The target is a bacterial dTDP-4-dehydrorhamnose 3,5-epimerase, an enzyme of rhamnose biosynthesis. The site lies on the strands and loops near its N-terminus, together with a neighboring stretch from later in the chain.

Target sequence: MIVTSDDALPEVLHVLPARHTDGRGWFSETYNRSAFFAAGIDFEFVQDNQSRSEKAGTVRGLHFQKPPHEQVKLVRCLQGRILDLVVDIRPGSPRFGKFTAVELSAINGRQLLIPAGFAHGFCSLDDGCEIYYKVSAHYAPQSDAGVAFDDPEIGIHWPFPTDSLILSDKDRRLPALKDCSDLVWPAAVGLNR

The starting design is a 63-residue helical minibinder: MADIQEIANKYAKKYPDDFYKFQEAVQKEVEKAKEEMSPEEAKELAKQLMKALDEQEKRQRER

Computed backbone of the complex, before any changes:
């Protein structure tokens, strides 16, 4: 298993599990608590989620849960390719409002570890994309929040024309980052550096 | 010190149409080389691996 920090957002980790090939295909331990702990990733994941996006150009996000229900996420692509987006939303961070965009695909097997204090979203690059992610806290509708995907201060350049993107009504009405209040994040827990 | 481009070129020739065998082979060599490096060198090698894998996936997809 290979783990390294993202170039733009060092708190975001790239995780590449080993794949063991033979004549049938391959096997991979996509999460192993002991192996992740040895690599400095010490979180208790309590819920796993999967989604399917039928059309290329589907955007979901940018989402987060507020304390005390903040989430660490471990994200991978099961089918197709996605552009995965992570934004630093920690007030006082030297990288507040900065983002990274990483292609995750069923073929590349790449995973992202996204700490609490970062907003997450993605754009499907193919039809029929499926993603899978583990979270460190259960869904809490009272803490569910987000940031506008088209916030000009963040400046995400989506891979399709903005007027062609498919979003839920809820995600289209998310506030700009400057209008998000009460962004008070605890120290990053479970990173055993 | 390991040369990621040399390793990637070797296995791209061996597995030109099999990304999973390419990835397994290159990643195994990188994992072994990391054991003999400083933490800073190992971090840089891991970033170079990710880039080489991305380049090969794209190349095979476009063929």

All structures and outcomes here are computed, and none is measured by experiment. Each mutant is compared with the parent, meaning the best design so far. Mutated positions always belong to the binder, which meets the target with its second and third helices.

The first mutant has Asp54 to Glu and Glu57 to Ser; predicted binding is greatly diminished. Asp54 forms a salt bridge with target Arg110, which the longer Glu gives up, reaching target Asn108 and the like-charged Glu103 instead. Ser57 loses the hydrogen bond to target Ser105 and most of the packing on Ile107 and Asn108. Either change could be costly.

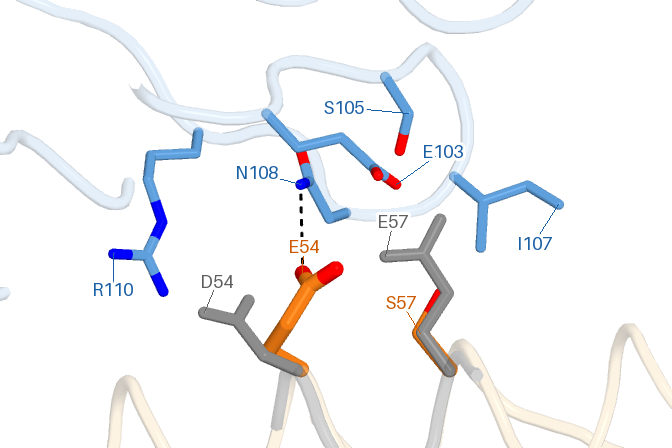
Asp54 to Glu and Glu57 to Ser near target Glu103, Ser105, Ile107, Asn108 and Arg110, with old side chains gray, new ones orange and target residues blue. Only one of the repeated predictions is pictured each time, with dashes for its possible hydrogen bonds; the text counts only contacts that most of the models share.

The expected effect on affinity of Gln23 to Met, Glu24 to Lys and Arg61 to Ile is severely detrimental. In the parent, Gln23 hydrogen-bonds to target Arg19 and the Asn108 backbone, Glu24 to target Thr21, and Arg61 pairs with target Glu103. The replacements have very different chemistry, but the mutant has no reliable pose from which to read new contacts.

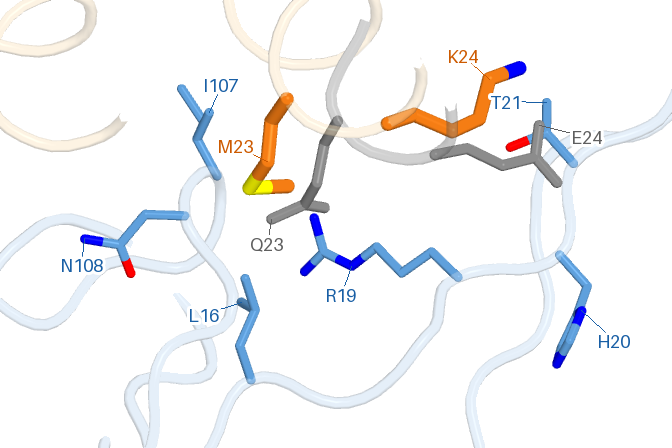
Gln23 to Met and Glu24 to Lys near target Arg19, Thr21 and Asn108.

The variant with Phe19 to Val, Met50 to Leu and Asp54 to Gln is predicted to bind worse. Val19 keeps target Ile107 but loses Asn108. Leu50 gains target His14 while letting go of Ile2 and Thr4, and neutral Gln54 cannot form the salt bridge to Arg110.

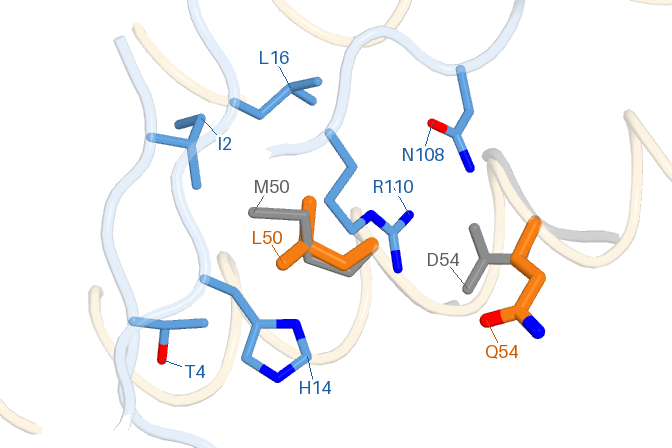
Met50 to Leu and Asp54 to Gln near target Ile2, Thr4, His14, Leu16 and Arg110.

Introducing Lys43 to Asn and Met50 to Phe raises the predicted affinity, and this mutant becomes the parent. Phe50 retains methionine's packing on target Ile2, Thr4, Leu16 and Arg110 and adds His14, suggesting that a broad ring suits this strand surface. Asn43 hydrogen-bonds to target Thr4 where Lys used Ser5, and may also contribute.

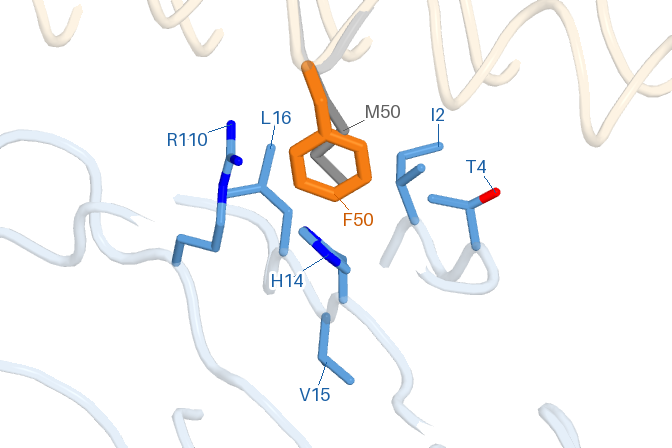
Met50 to Phe near target Ile2, Thr4, His14, Leu16 and Arg110.

For Asn43 to His with Leu49 to Tyr, computed binding is lower. His43 extends the hydrogen bonding from target Thr4 to Ser5, and Tyr49 extends the packing from target Ile2 to Leu16. However, binder Gln27 stops packing on Leu16, and binder Lys21 leaves Thr21. The contacts alone do not clearly explain the decline.

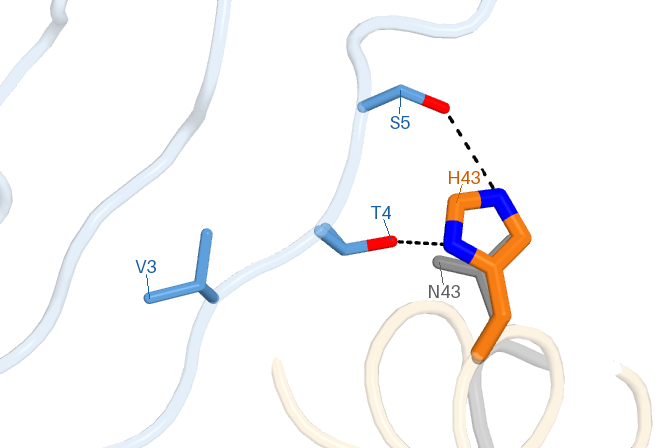
Asn43 to His near target Val3, Thr4 and Ser5.

With Glu35 to Ala and Glu62 to Asp, the mutant is predicted to be about as good a binder as the parent, which stays. Neither position has a stable contact with the target before or after.

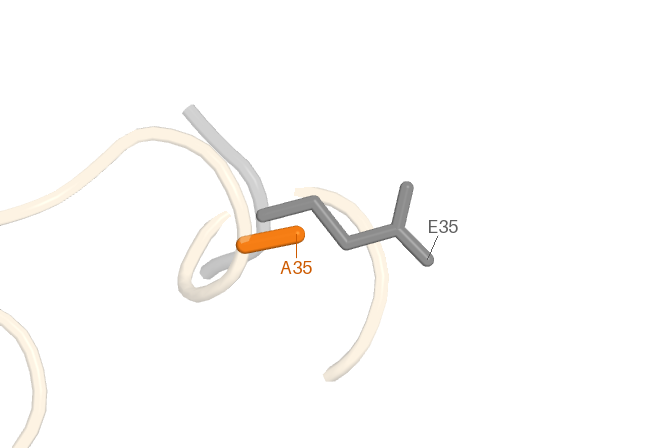
Glu35 to Ala, with no target residue close enough to draw.

The next mutant has Gln27 to Met, Ala46 to Gly and Leu49 to Phe; predicted binding is enhanced, making it the new parent. Met27 gives up a hydrogen bond to the target Leu16 backbone but spreads beyond Ile2 and Leu16 onto Met1, Pro17 and Ala18. Phe49 adds Leu16 to its contact with Ile2, while position 46 only grazes the target either way. Binder Asn43 now hydrogen-bonds to target Ser5. Better coverage of a hydrophobic patch is a plausible cause, though the individual mutations are not tested alone.

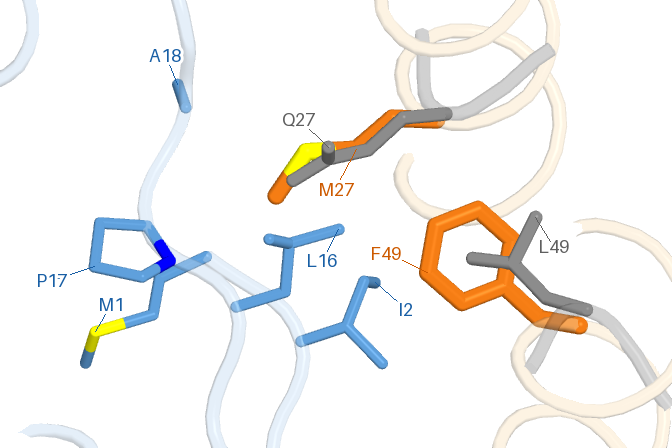
Gln27 to Met and Leu49 to Phe near target Met1, Ile2, Leu16, Pro17 and Ala18.

From Lys32 to Arg and Glu62 to Asp, essentially no effect on affinity is expected, and the parent is retained. Both mutations conserve charge at positions outside the interface.

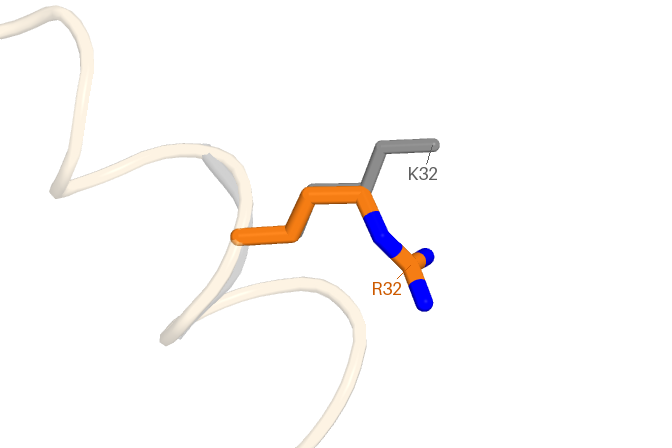
Lys32 to Arg, with no target residue within drawing range.

The variant with Glu24 to Ser, Phe50 to Thr and Arg61 to Asp binds worse in the prediction. Thr50 keeps the backbone hydrogen bond to target Arg110 but loses all the ring's packing. Ser24 trades target Thr21 for the Arg19 backbone. Asp61 escapes the like charge of target Arg81, but also forfeits the salt bridge to Glu103 and finds no new partner.

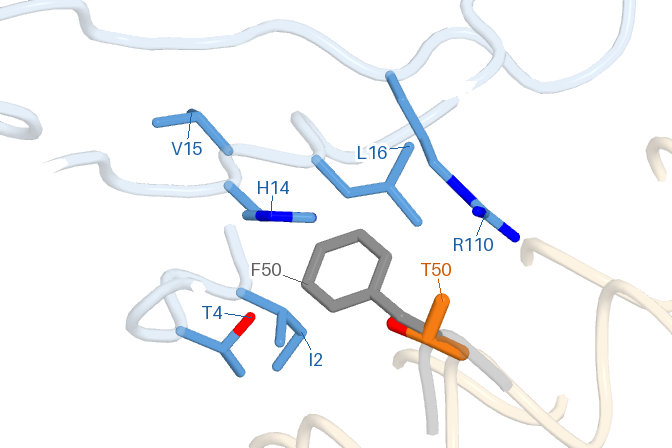
Phe50 to Thr near target Ile2, Thr4, His14, Val15, Leu16 and Arg110.

Introducing Lys28 to Glu, Lys34 to Gln and Glu62 to Asp leaves modelled affinity about the same, so none is kept. Positions 28 and 62 have no lasting target contact, and position 34 only brushes target Ile2 as either Lys or Gln. Even a charge reversal seems tolerated at this periphery.

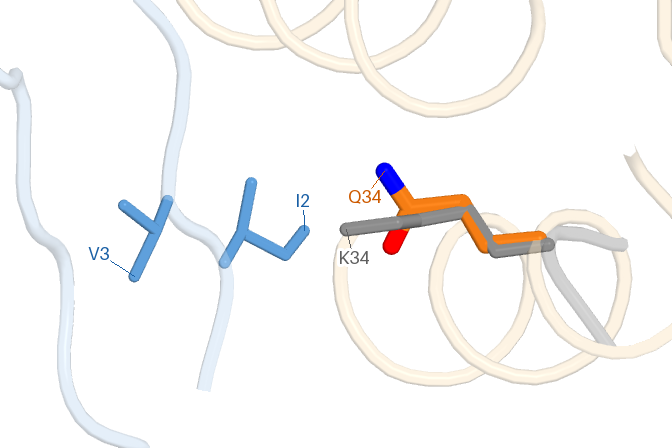
Lys34 to Gln near target Ile2 and Val3.

For Glu31 to Asp, Phe50 to Ala and Asp54 to Phe, predicted binding drops. The shorter Asp31 loses the hydrogen bond to the target Met1 backbone and the packing on Ile2. Ala50 no longer engages the target at all. Phe54 swaps the Arg110 salt bridge for contact with target Glu103, a charged partner that probably offers the ring little.

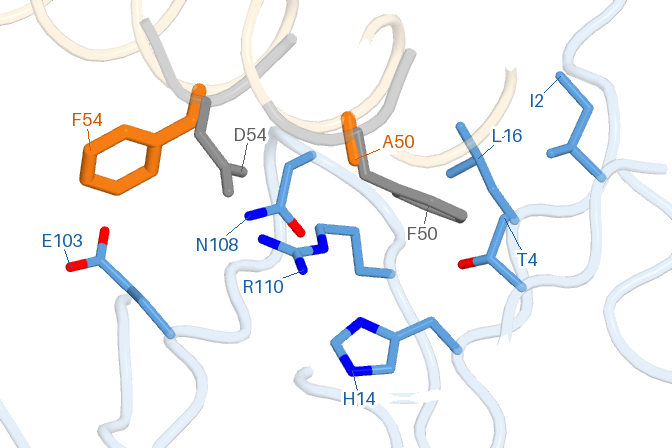
Phe50 to Ala and Asp54 to Phe near target Ile2, His14, Leu16, Glu103 and Arg110.

With Phe19 to Ser, Glu24 to Asp and Phe49 to Met, the mutant is expected to be a far worse binder than the parent. Ser19 is too small to cover target Ile107 and Asn108. Asp24 still hydrogen-bonds to the target Thr21 side chain but misses its backbone, and Met49 holds Ile2 without Leu16. Binder Gln23 also loses its bond to target Arg19, so the damage may be spread across the interface.

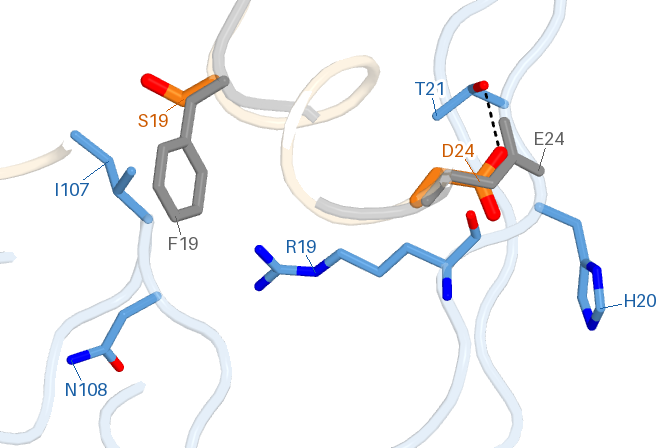
Phe19 to Ser and Glu24 to Asp near target Arg19, Thr21, Ile107 and Asn108.

Another mutant has Ile4 to Met and Lys32 to Arg; predicted binding is roughly preserved, and the parent stands. Position 4, in the first helix, and position 32, in the second, both stay clear of the target.

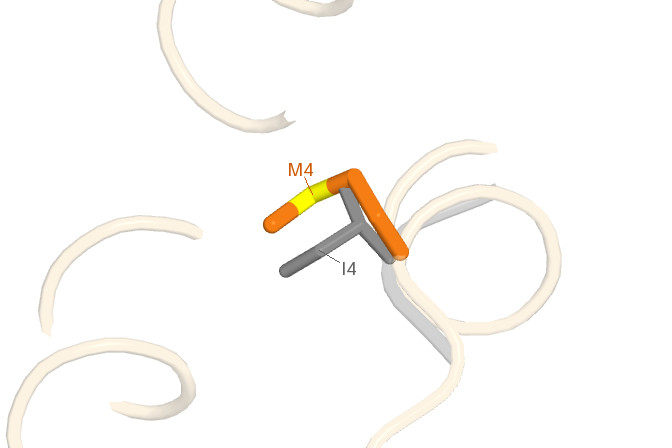
Ile4 to Met, with no target residue near enough to show.

The computed effect on affinity of Gly46 to Arg and Glu57 to Ser is detrimental. Arg46 gains packing on target Ile2 and a hydrogen bond to the Val3 backbone, while binder Met27 loses Met1 and Pro17. Ser57 abandons target Ser105, Ile107 and Asn108. This suggests that the contacts of Glu57 are worth its proximity to the like-charged target Glu103, although Arg46 could share the blame.

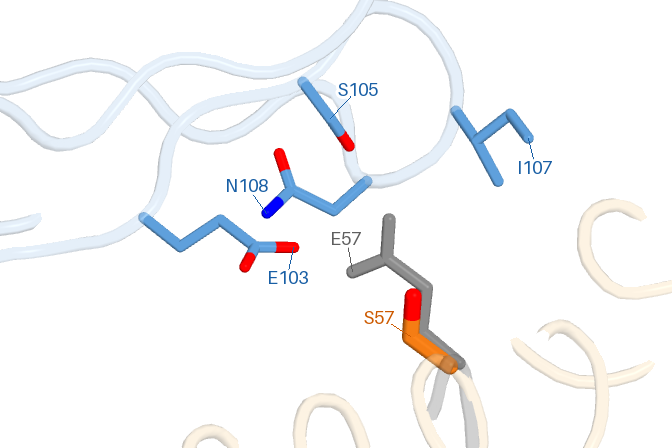
Glu57 to Ser near target Glu103, Ser105, Ile107 and Asn108.

The variant with Glu6 to Lys and Glu36 to Lys is predicted to bind about as well, and is not carried forward. Both charges are reversed, but neither position engages the target.

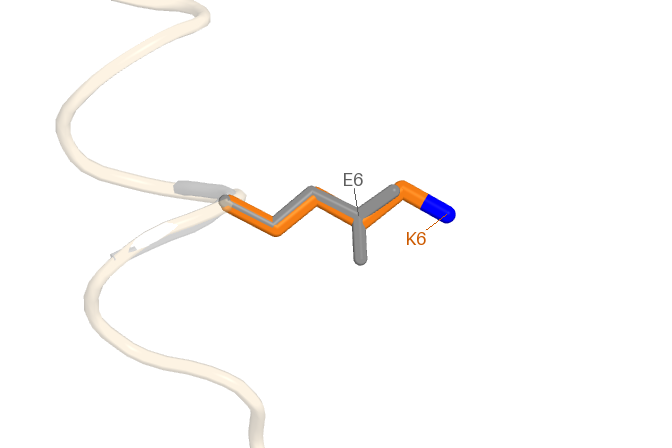
Glu6 to Lys, with no target residue close enough to appear.

Introducing Asn43 to Glu and Lys47 to Ser keeps the expected affinity about level, and the parent is unchanged. Glu43 retains the hydrogen bond to the target Ser5 backbone and packs on Thr4. Ser47 replaces a salt bridge to target Asp7 with a hydrogen bond, while binder Lys51 takes over the charge pairing. This polar edge appears to accept alternative arrangements.

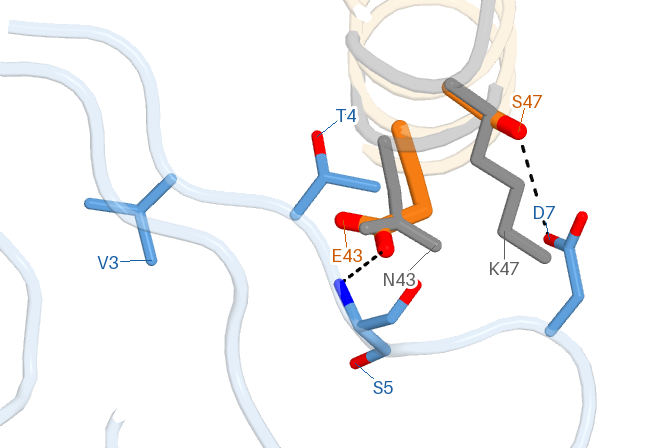
Asn43 to Glu and Lys47 to Ser near target Thr4, Ser5 and Asp7.

For Lys21 to Ile, Glu31 to Asp and Glu57 to Thr, modelled binding is lower. Position 21 only skims target Thr21 either way. Asp31 again falls short of the target Met1 backbone, and Thr57 loses the hydrogen bonds to Ser105 and Asn108. Both positions probably need the reach of glutamate.

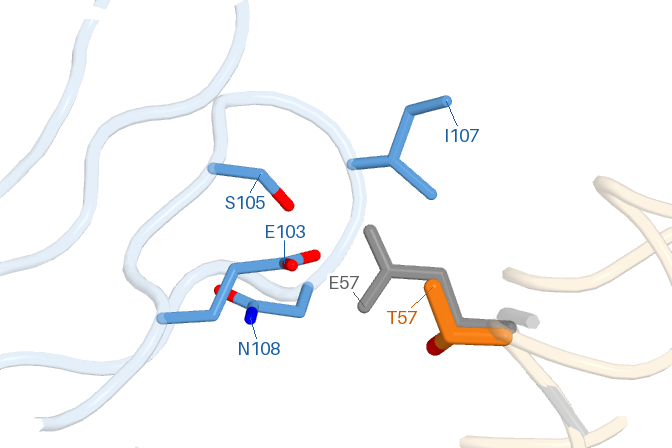
Glu57 to Thr near target Glu103, Ser105, Ile107 and Asn108.

The best design overall therefore carries Gln27 to Met, Lys43 to Asn, Ala46 to Gly, Leu49 to Phe and Met50 to Phe. It is predicted to bind better than the starting design, with a confidently modelled interface.

Final sequence: MADIQEIANKYAKKYPDDFYKFQEAVMKEVEKAKEEMSPEEANELGKQFFKALDEQEKRQRER

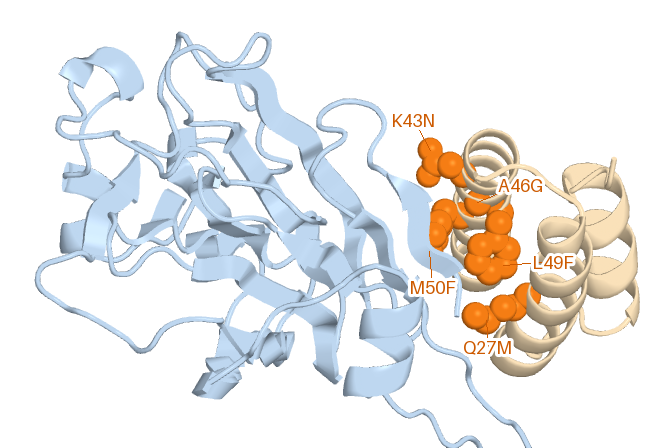
The final complex, with the target pale blue, the binder pale orange and the side chains that differ from the start as orange spheres.

Since the mutations come in groups, the lessons for single positions are inferences. The predictions favor broad hydrophobic coverage around target Ile2 and Leu16, supplied by Met27, Phe49 and Phe50. A second patch around target Ile107 is covered by Phe19 and the never-mutated Tyr20.

Around these patches, the predictions favor polar side chains of the proper reach and charge: Gln23 for target Arg19 and Asn108, Glu24 for Thr21, Glu31 for the Met1 backbone, Asp54 for Arg110, Glu57 for Ser105 and Asn108, and Arg61 for Glu103. They argue against shrinking 19 or 50, shortening the glutamates at 24, 31 and 57, or replacing Asp54, even with Glu. Positions 43 and 47 allow some polar alternatives, and the mutations tried away from the interface make little predicted difference.